The target was a Nudix hydrolase domain-containing protein from Bacillales. Its site comprised a helix, a neighbouring strand and nearby loops, and the binder was a nanobody of 115 residues.

Target sequence: MPKPYKIAAKAIIFQGDRVLVLRKSKEERLAKNHHGWDFPGGGLEPDEPIMEALAREVWEETGLQVKVVGPVYIHDEVQEEKHLVVIKFACHQPEGELLLSGEHESAFWFPIDDVPGSVLPEWMKDEVARAWHIICNPPVK

Starting nanobody: QLQLVESGGGLVQAGGSMRLSCAASRNVVKFGFGWHRQAPGKQRELVAKIYGDKATYADSVKGRFTISRDNTKNTVYLQMNSLKVEDTAVYYCAAVDVPTAETYWGQGTQVTVSS

A model of the two together, with the target as the first chain:
Amino acid sequence: MPKPYKIAAKAIIFQGDRVLVLRKSKEERLAKNHHGWDFPGGGLEPDEPIMEALAREVWEETGLQVKVVGPVYIHDEVQEEKHLVVIKFACHQPEGELLLSGEHESAFWFPIDDVPGSVLPEWMKDEVARAWHIICNPPVK
Amino acid sequence: QLQLVESGGGLVQAGGSMRLSCAASRNVVKFGFGWHRQAPGKQRELVAKIYGDKATYADSVKGRFTISRDNTKNTVYLQMNSLKVEDTAVYYCAAVDVPTAETYWGQGTQVTVSS
């Protein structure tokens, strides 16, 4: 039997020269064997357009509304039970009041200049740099 | 356009309970909802939000407040139990239209908790 696809969308959110990163809850880190750094976002529901899923997951997880600038990166993994495809989007102009859902325990607005020397995973540093490039050079529609 | 009308506020003694309602003027199945409050001289604070059946609460109200929705009545509720004097504020309902990312606000309803 072929493995089912699971599609997820993640938002790399900038406010000025700062980027939002989240720390997964202790329960999530243990369950997923994860170092615990994350961007807001999550899986698409059946028949759900990806842009609506992104907006929904960002709001559910953070209480924020954001403007999408463009896609940044696609990451995929063939796992034991599924083929995971994660699409990352550069976003900015967050509005609303931050209130984290139970998947995350804390949120940080990292200055972009501090990201290269930070404790963040290398994949996350790379994705922030790619997303910042998109923010500074938005795609022509 | 979406209109939101809060009701149910008033005066209550500490330790008491109160339920706020937020009636929406049309179908809101795909909306997220938040209850915010603003005490005198303070910034507005999001205390509860809900999308679908998933609710999240600020630490200051967790265990005491419950947000719920009845989509057949286009209404969102905030059940407030074990009220404290520091819960005194104007409470606002906010709705987020997920497809457009627009936010709509109600007029607010005063909750006053006396000792």

Residues are numbered sequentially along each chain, without antibody conventions. Initially, the binder's CDR2 lay against Arg56, Trp59 and Glu60 of the target helix and reached the target loop bearing Leu99 and Glu103. CDR3 met the same helix and target Gln65. All structures and outcomes were computed, with nothing measured in a laboratory. Each trial was made on, and compared with, the best design so far, called the template.

## Trial 1: Positions 51 and 98

Carrying Tyr51→Trp/Val98→Pro, the binder was predicted to bind better than the template. Its Trp51 kept the tyrosine's packing against target Arg56, Trp59 and Glu60 and added a hydrogen bond to Glu60. Where valine had met only target Arg56, proline also reached Ala55 and Trp59. Either edit could have improved the fit to the helix, and both were carried forward.

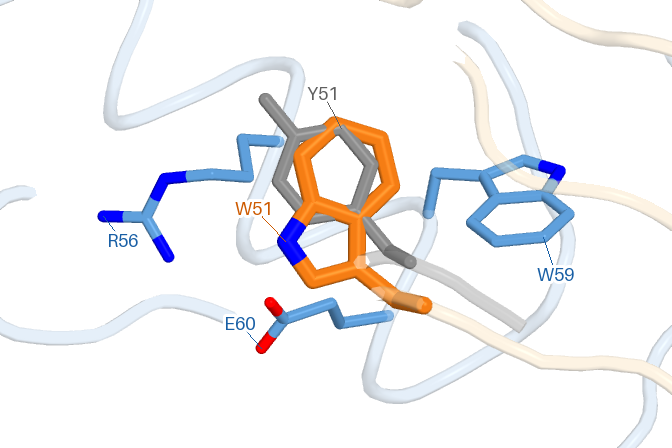
Tyr51→Trp, with the old side chain gray, the new one orange, and target Arg56, Trp59 and Glu60 blue. In every panel, a dashed line is a polar contact in that particular model; only those that persist from model to model count as bonds in the text.

## Trial 2: Position 51

Trp51→Ala gave a complex predicted to be looser than the template's. Alanine still touched target Trp59 and Glu60 but lost Arg56 and the hydrogen bond, suggesting that a methyl group covered too little of the helix. Tryptophan stayed.

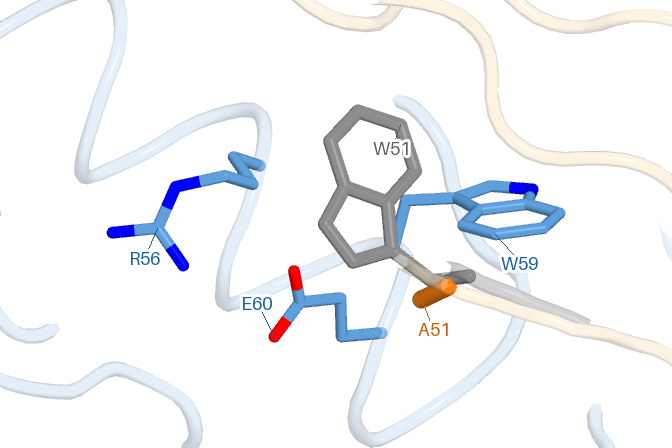
Trp51→Ala beside target Arg56, Trp59 and Glu60.

## Trial 3: Positions 51 and 101

Trp51→Pro/Ala101→Met greatly weakened predicted affinity and was discarded. The variant could not be placed reliably, leaving its contacts unknown. Loss of the indole ring was a plausible cause, although the edit at binder Ala101, whose backbone had bonded to target Gln65, may have contributed.

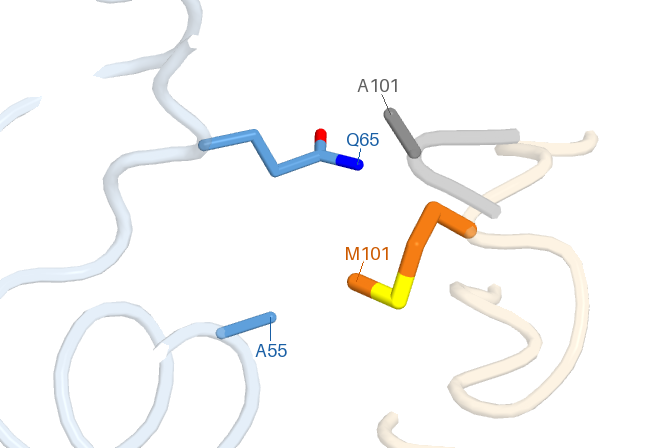
Ala101→Met, laid onto the template's pose, near target Ala55 and Gln65.

## Trial 4: Position 58

The Ala58→Ile variant's modelled affinity stayed about level with the template's. Both side chains only grazed target Leu99, so the added hydrocarbon apparently found little to cover. The edit was not kept.

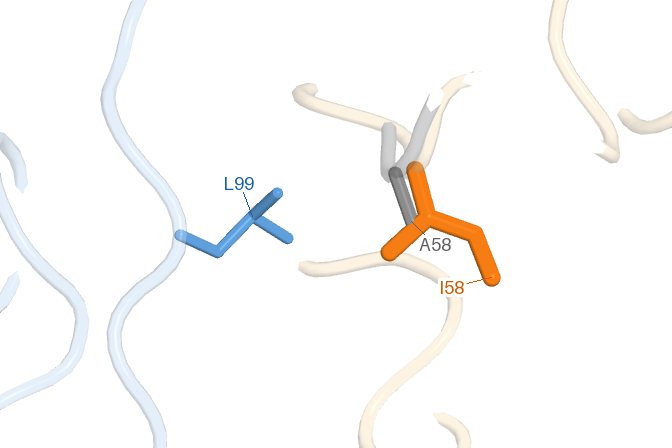
Ala58→Ile near target Leu99.

## Trial 5: Positions 33, 52 and 98

For Phe33→Met/Gly52→Ser/Pro98→Val, weaker binding was computed, and the template stood. Valine lost proline's contact with target Arg56, although binder Lys54 gained a salt bridge to target Glu60. Binder residue 33 still only brushed target Trp59, and binder residue 52 had no lasting contact in either form. No single edit could be blamed.

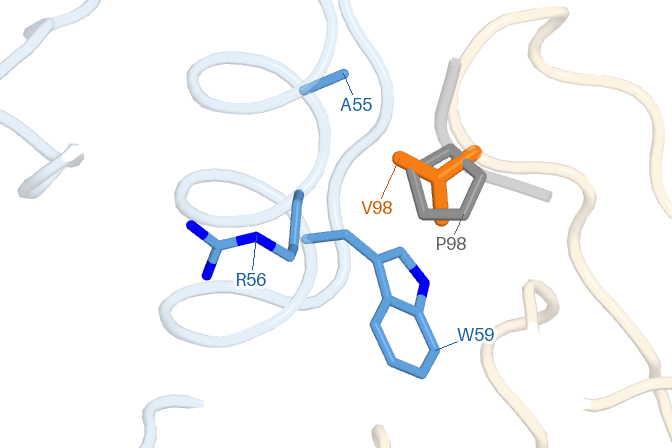
Pro98→Val beside target Ala55, Arg56 and Trp59.

## Trial 6: Positions 32 and 51

With Gly32→Tyr/Trp51→Gly, the binder was severely impaired in predicted binding, and no dependable pose emerged. The edits removed the indole from the helix and added bulk where glycine had skimmed target Trp59. Lost packing, crowding or both may have been responsible, and neither edit was retained.

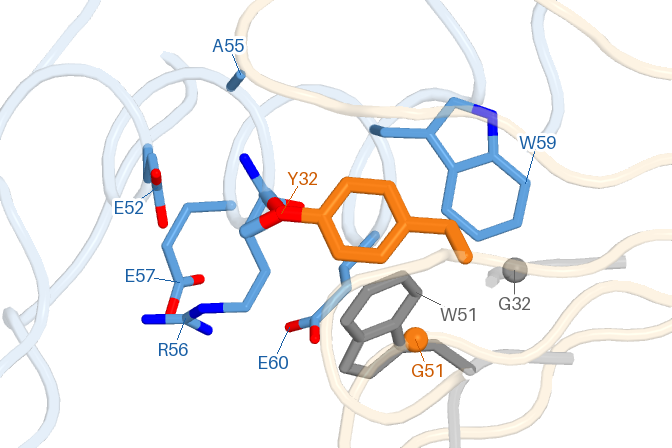
Gly32→Tyr/Trp51→Gly with target helix residues including Arg56, Trp59 and Glu60.

## Trial 7: Positions 33, 50 and 56

Carrying Phe33→Tyr/Ile50→Phe/Thr56→Lys, the binder was expected to bind far worse than the template and was set aside. Its Thr56 had rested on target Leu99 and Ser101, while its Phe33 and Ile50 had scarcely met target Trp59. Every replacement was larger, but without a trustworthy pose, crowding remained conjecture.

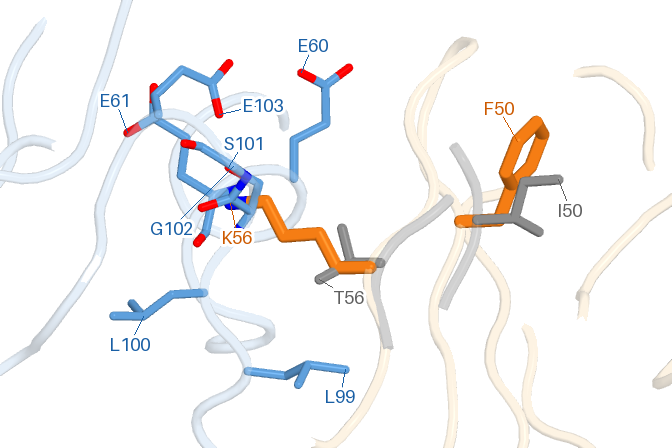
Thr56→Lys/Ile50→Phe, laid onto the template's pose, near target Glu60, Leu99, Ser101 and Glu103.

## Trial 8: Position 101

Ala101→Arg made the modelled complex tighter. Alanine had offered only a backbone hydrogen bond to target Gln65. Arginine lay along target Gln65, Val66, Lys67 and Glu95, hydrogen-bonded to the backbones of Gln65 and Gln93, and formed a salt bridge with Glu95. Its length and positive charge appeared to suit these loops. Binder Lys54 also paired with target Glu60, and binder Pro99 met target Ala55. The variant became the template.

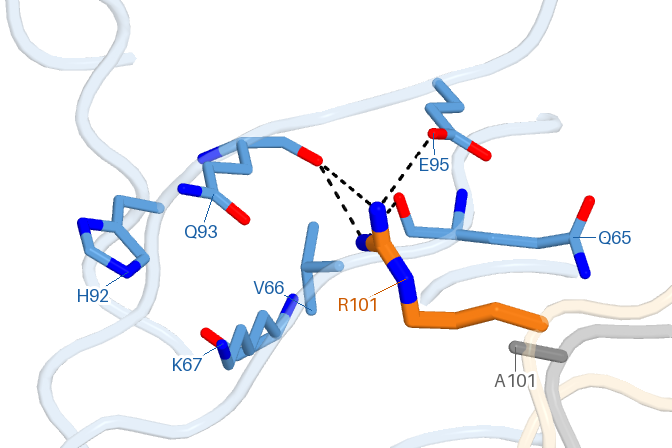
Ala101→Arg among target Gln65, Val66, Lys67, Gln93 and Glu95.

## Trial 9: Position 99

Pro99→Leu left predicted affinity essentially as it was. Leucine kept proline's contacts with target Glu52 and Ala55 and added Met51, but binder Pro98 lost target Arg56. The changes may have cancelled, and the template stood.

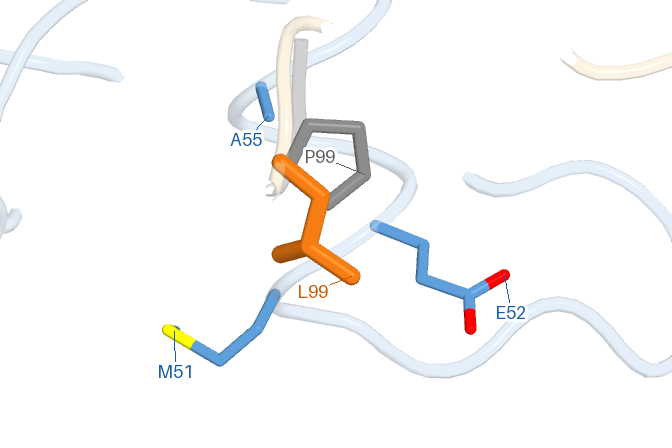
Pro99→Leu beside target Met51, Glu52 and Ala55.

## Trial 10: Position 102

The Glu102→Ile variant's computed affinity remained close to the template's. Charged or hydrophobic, this residue hardly reached target Gln65, which probably explained the indifference. Glutamate was retained.

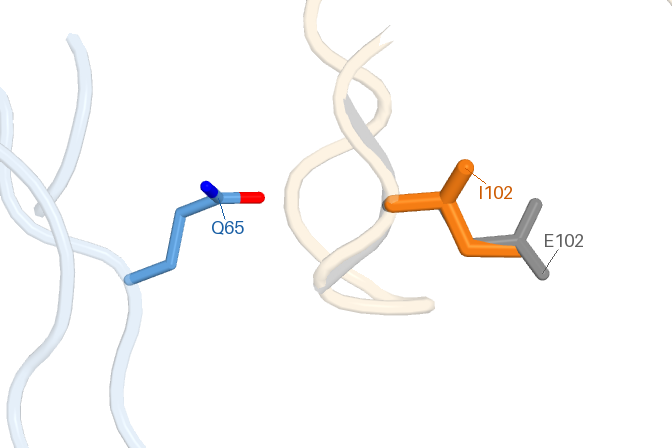
Glu102→Ile near target Gln65.

## Trial 11: Positions 97, 99 and 100

For Asp97→Asn/Pro99→Leu/Thr100→Leu, tighter binding was computed, and all were carried forward. Binder residue 99 exchanged target Ala55 for Met51 while keeping Glu52. Binder residue 97 stayed marginal to target Gln65, and binder residue 100 still made no persistent contact.

Nearby, the backbone of binder Glu102 gained a hydrogen bond to target Gln65, while binder Pro98 and Arg101 lost packing against target Arg56 and Gln65, respectively. CDR3 may have settled differently, but the contacts did not clearly explain the gain.

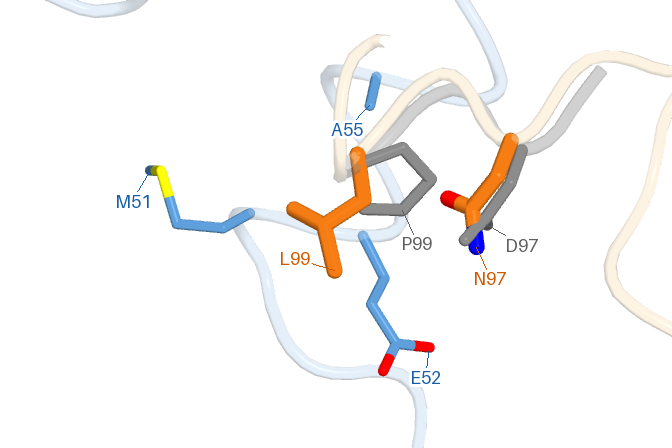
Pro99→Leu/Asp97→Asn with target Met51, Glu52 and Ala55.

## Trial 12: Positions 54 and 98

With Lys54→Tyr/Pro98→Tyr, the binder was greatly impaired in modelled binding and was dropped. Its Tyr54 still touched target Glu60 but could not replace lysine's salt bridges to Glu60 and Glu103. Its Tyr98 added target Arg56 to proline's contacts, while its Leu99 lost target Met51. Lost charge pairing or an altered loop shape may have outweighed any new packing.

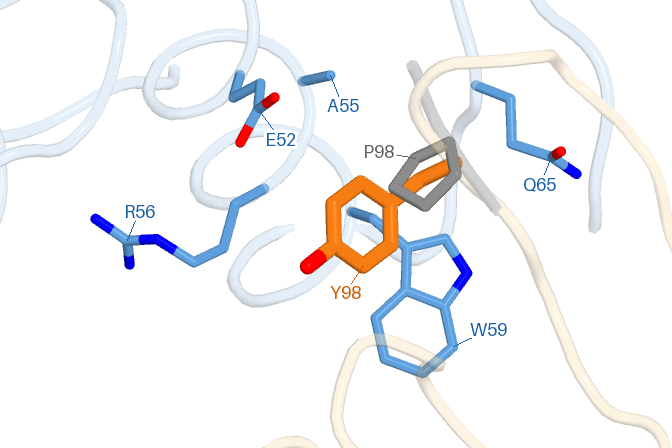
Pro98→Tyr beside target Ala55, Arg56 and Trp59.

## Trial 13: Positions 57, 98 and 101

Carrying Tyr57→Glu/Pro98→Val/Arg101→Ser, the binder was predicted to bind worse than the template. Contacts at its positions 57 and 98 were unchanged, but serine lost arginine's bonds to target Gln65, Gln93 and Glu95, a likely though unisolated cause. Binder Leu99 also left target Met51, and binder Glu102 lost its hydrogen bond. None of the edits was kept.

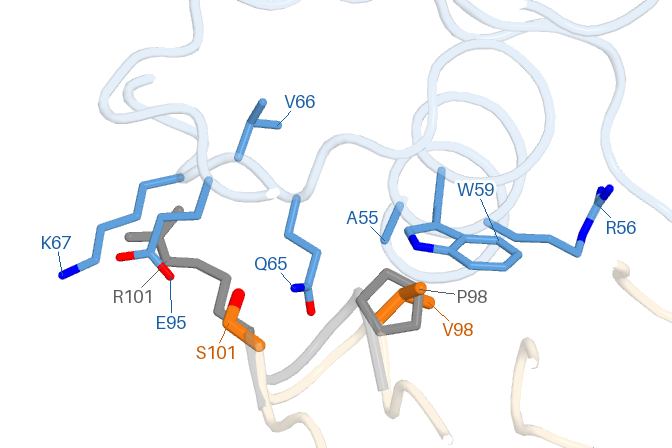
Arg101→Ser/Pro98→Val with target Ala55, Trp59, Gln65 and Glu95.

## Trial 14: Positions 57 and 102

Tyr57→Met/Glu102→Gln gave predicted binding scarcely distinguishable from the template's and was not adopted. Binder residue 57 remained at the fringe of target Leu99. Binder residue 102 kept its bond to target Gln65, presumably because that bond used the backbone.

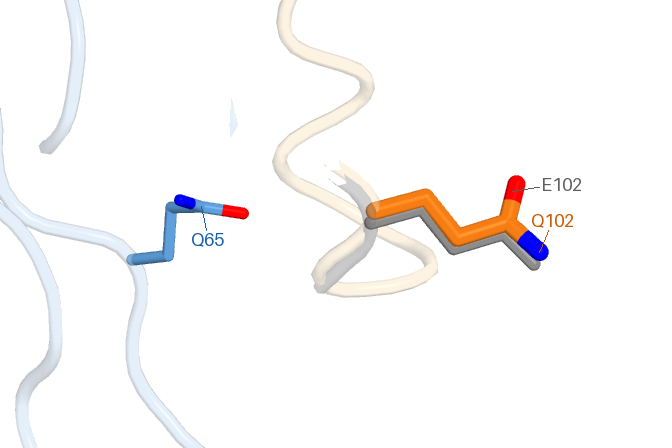
Glu102→Gln beside target Gln65.

## Trial 15: Position 97

Asn97→Asp left computed affinity about the same, and asparagine stayed. Neither residue did more than graze target Gln65. This reversal suggested that the gain in trial 11 did not depend on the amide.

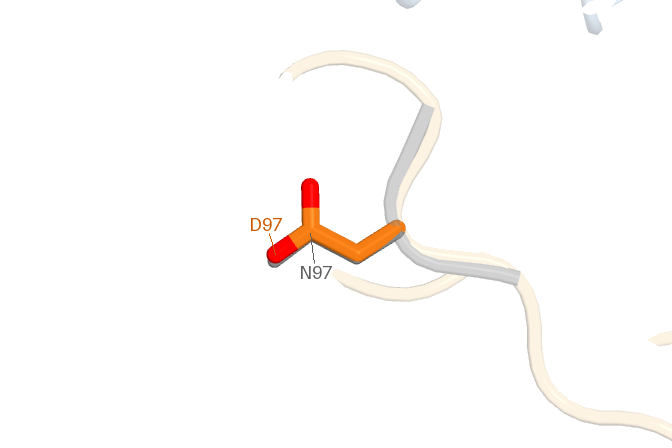
Asn97→Asp, with no target residue close enough to be drawn.

## Trial 16: Position 32

The Gly32→Phe variant's predicted affinity sank far below the template's. Where glycine had made only glancing contact, the ring pressed against target Arg56 and Trp59. However, binder Trp51, Lys54 and Thr56 lost their respective contacts with target Trp59, Glu103 and Ser101. The bulk seemed to displace CDR2, and glycine was retained.

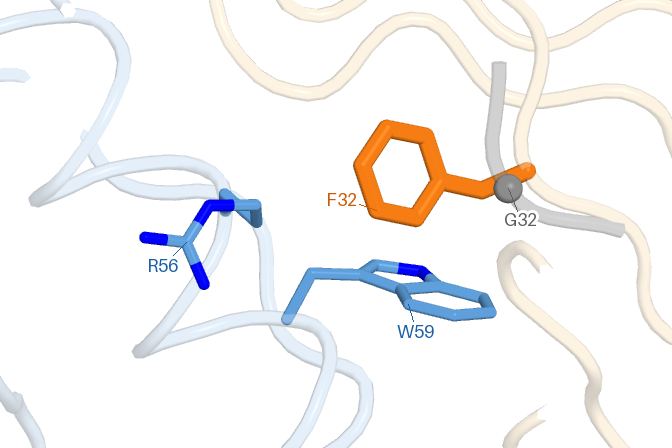
Gly32→Phe beside target Arg56 and Trp59.

## Trial 17: Position 101

For Arg101→Lys, essentially unaltered binding was computed. Lysine traded the hydrogen bond to target Gln65 for packing, but preserved the bond to the Gln93 backbone and the Glu95 salt bridge. Either long cation apparently sufficed, and arginine stayed.

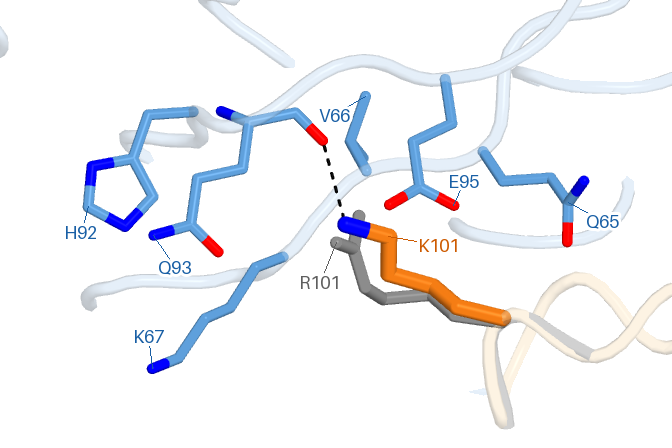
Arg101→Lys among target Gln65, Lys67, Gln93 and Glu95.

## Trial 18: Positions 101 and 102

With Arg101→Pro/Glu102→Thr, the binder was impaired in predicted binding, and the template stood. Proline lost arginine's hydrogen bonds and its salt bridge to target Glu95, while threonine lacked the backbone bond to target Gln65. A new backbone bond from binder Leu100 to that glutamine apparently did not compensate.

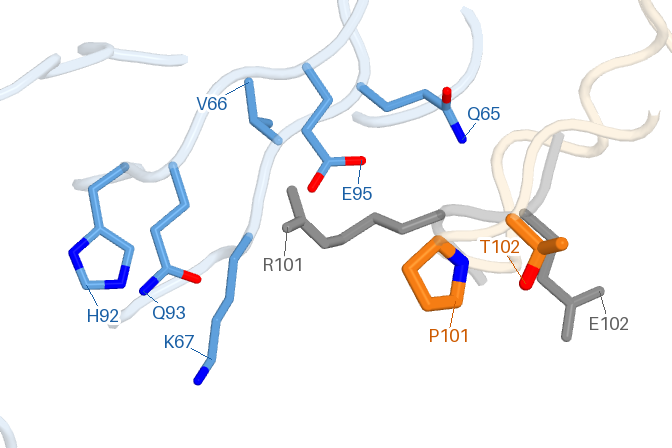
Arg101→Pro/Glu102→Thr near target Gln65, Gln93 and Glu95.

## The resulting design

The best design came from trial 11 and was predicted to bind far better than the starting nanobody, with a confidently modelled interface. It carried Tyr51→Trp/Asp97→Asn/Val98→Pro/Pro99→Leu/Thr100→Leu/Ala101→Arg.

Final sequence: QLQLVESGGGLVQAGGSMRLSCAASRNVVKFGFGWHRQAPGKQRELVAKIWGDKATYADSVKGRFTISRDNTKNTVYLQMNSLKVEDTAVYYCAAVNPLLRETYWGQGTQVTVSS

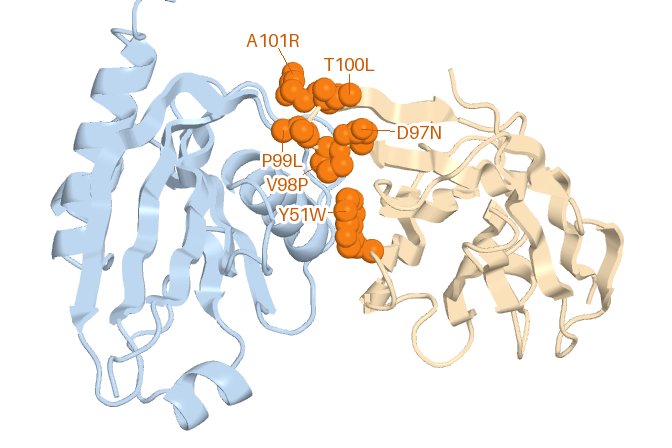
The final complex, with the target pale blue, the binder pale orange, and side chains differing from the start as orange spheres.

The predictions favored a large aromatic residue at binder position 51, spread across target Arg56, Trp59 and Glu60, and arginine or lysine at binder position 101, reaching target Glu95 and the Gln93 backbone. They also appeared to favor binder Lys54 between target Glu60 and Glu103, and binder Pro98 against the helix, although neither was edited alone. Binder Leu46, Lys49, Thr56, Val96 and Thr103 supplied further packing and hydrogen bonds, but their preferences were not individually tested.

Binder positions 57, 58, 97, 99 and 102 each tolerated a substitution with little computed effect. The predictions argued against bulk in place of binder Gly32, small residues at binder position 51, and edits that removed the positive charges facing the target's glutamates.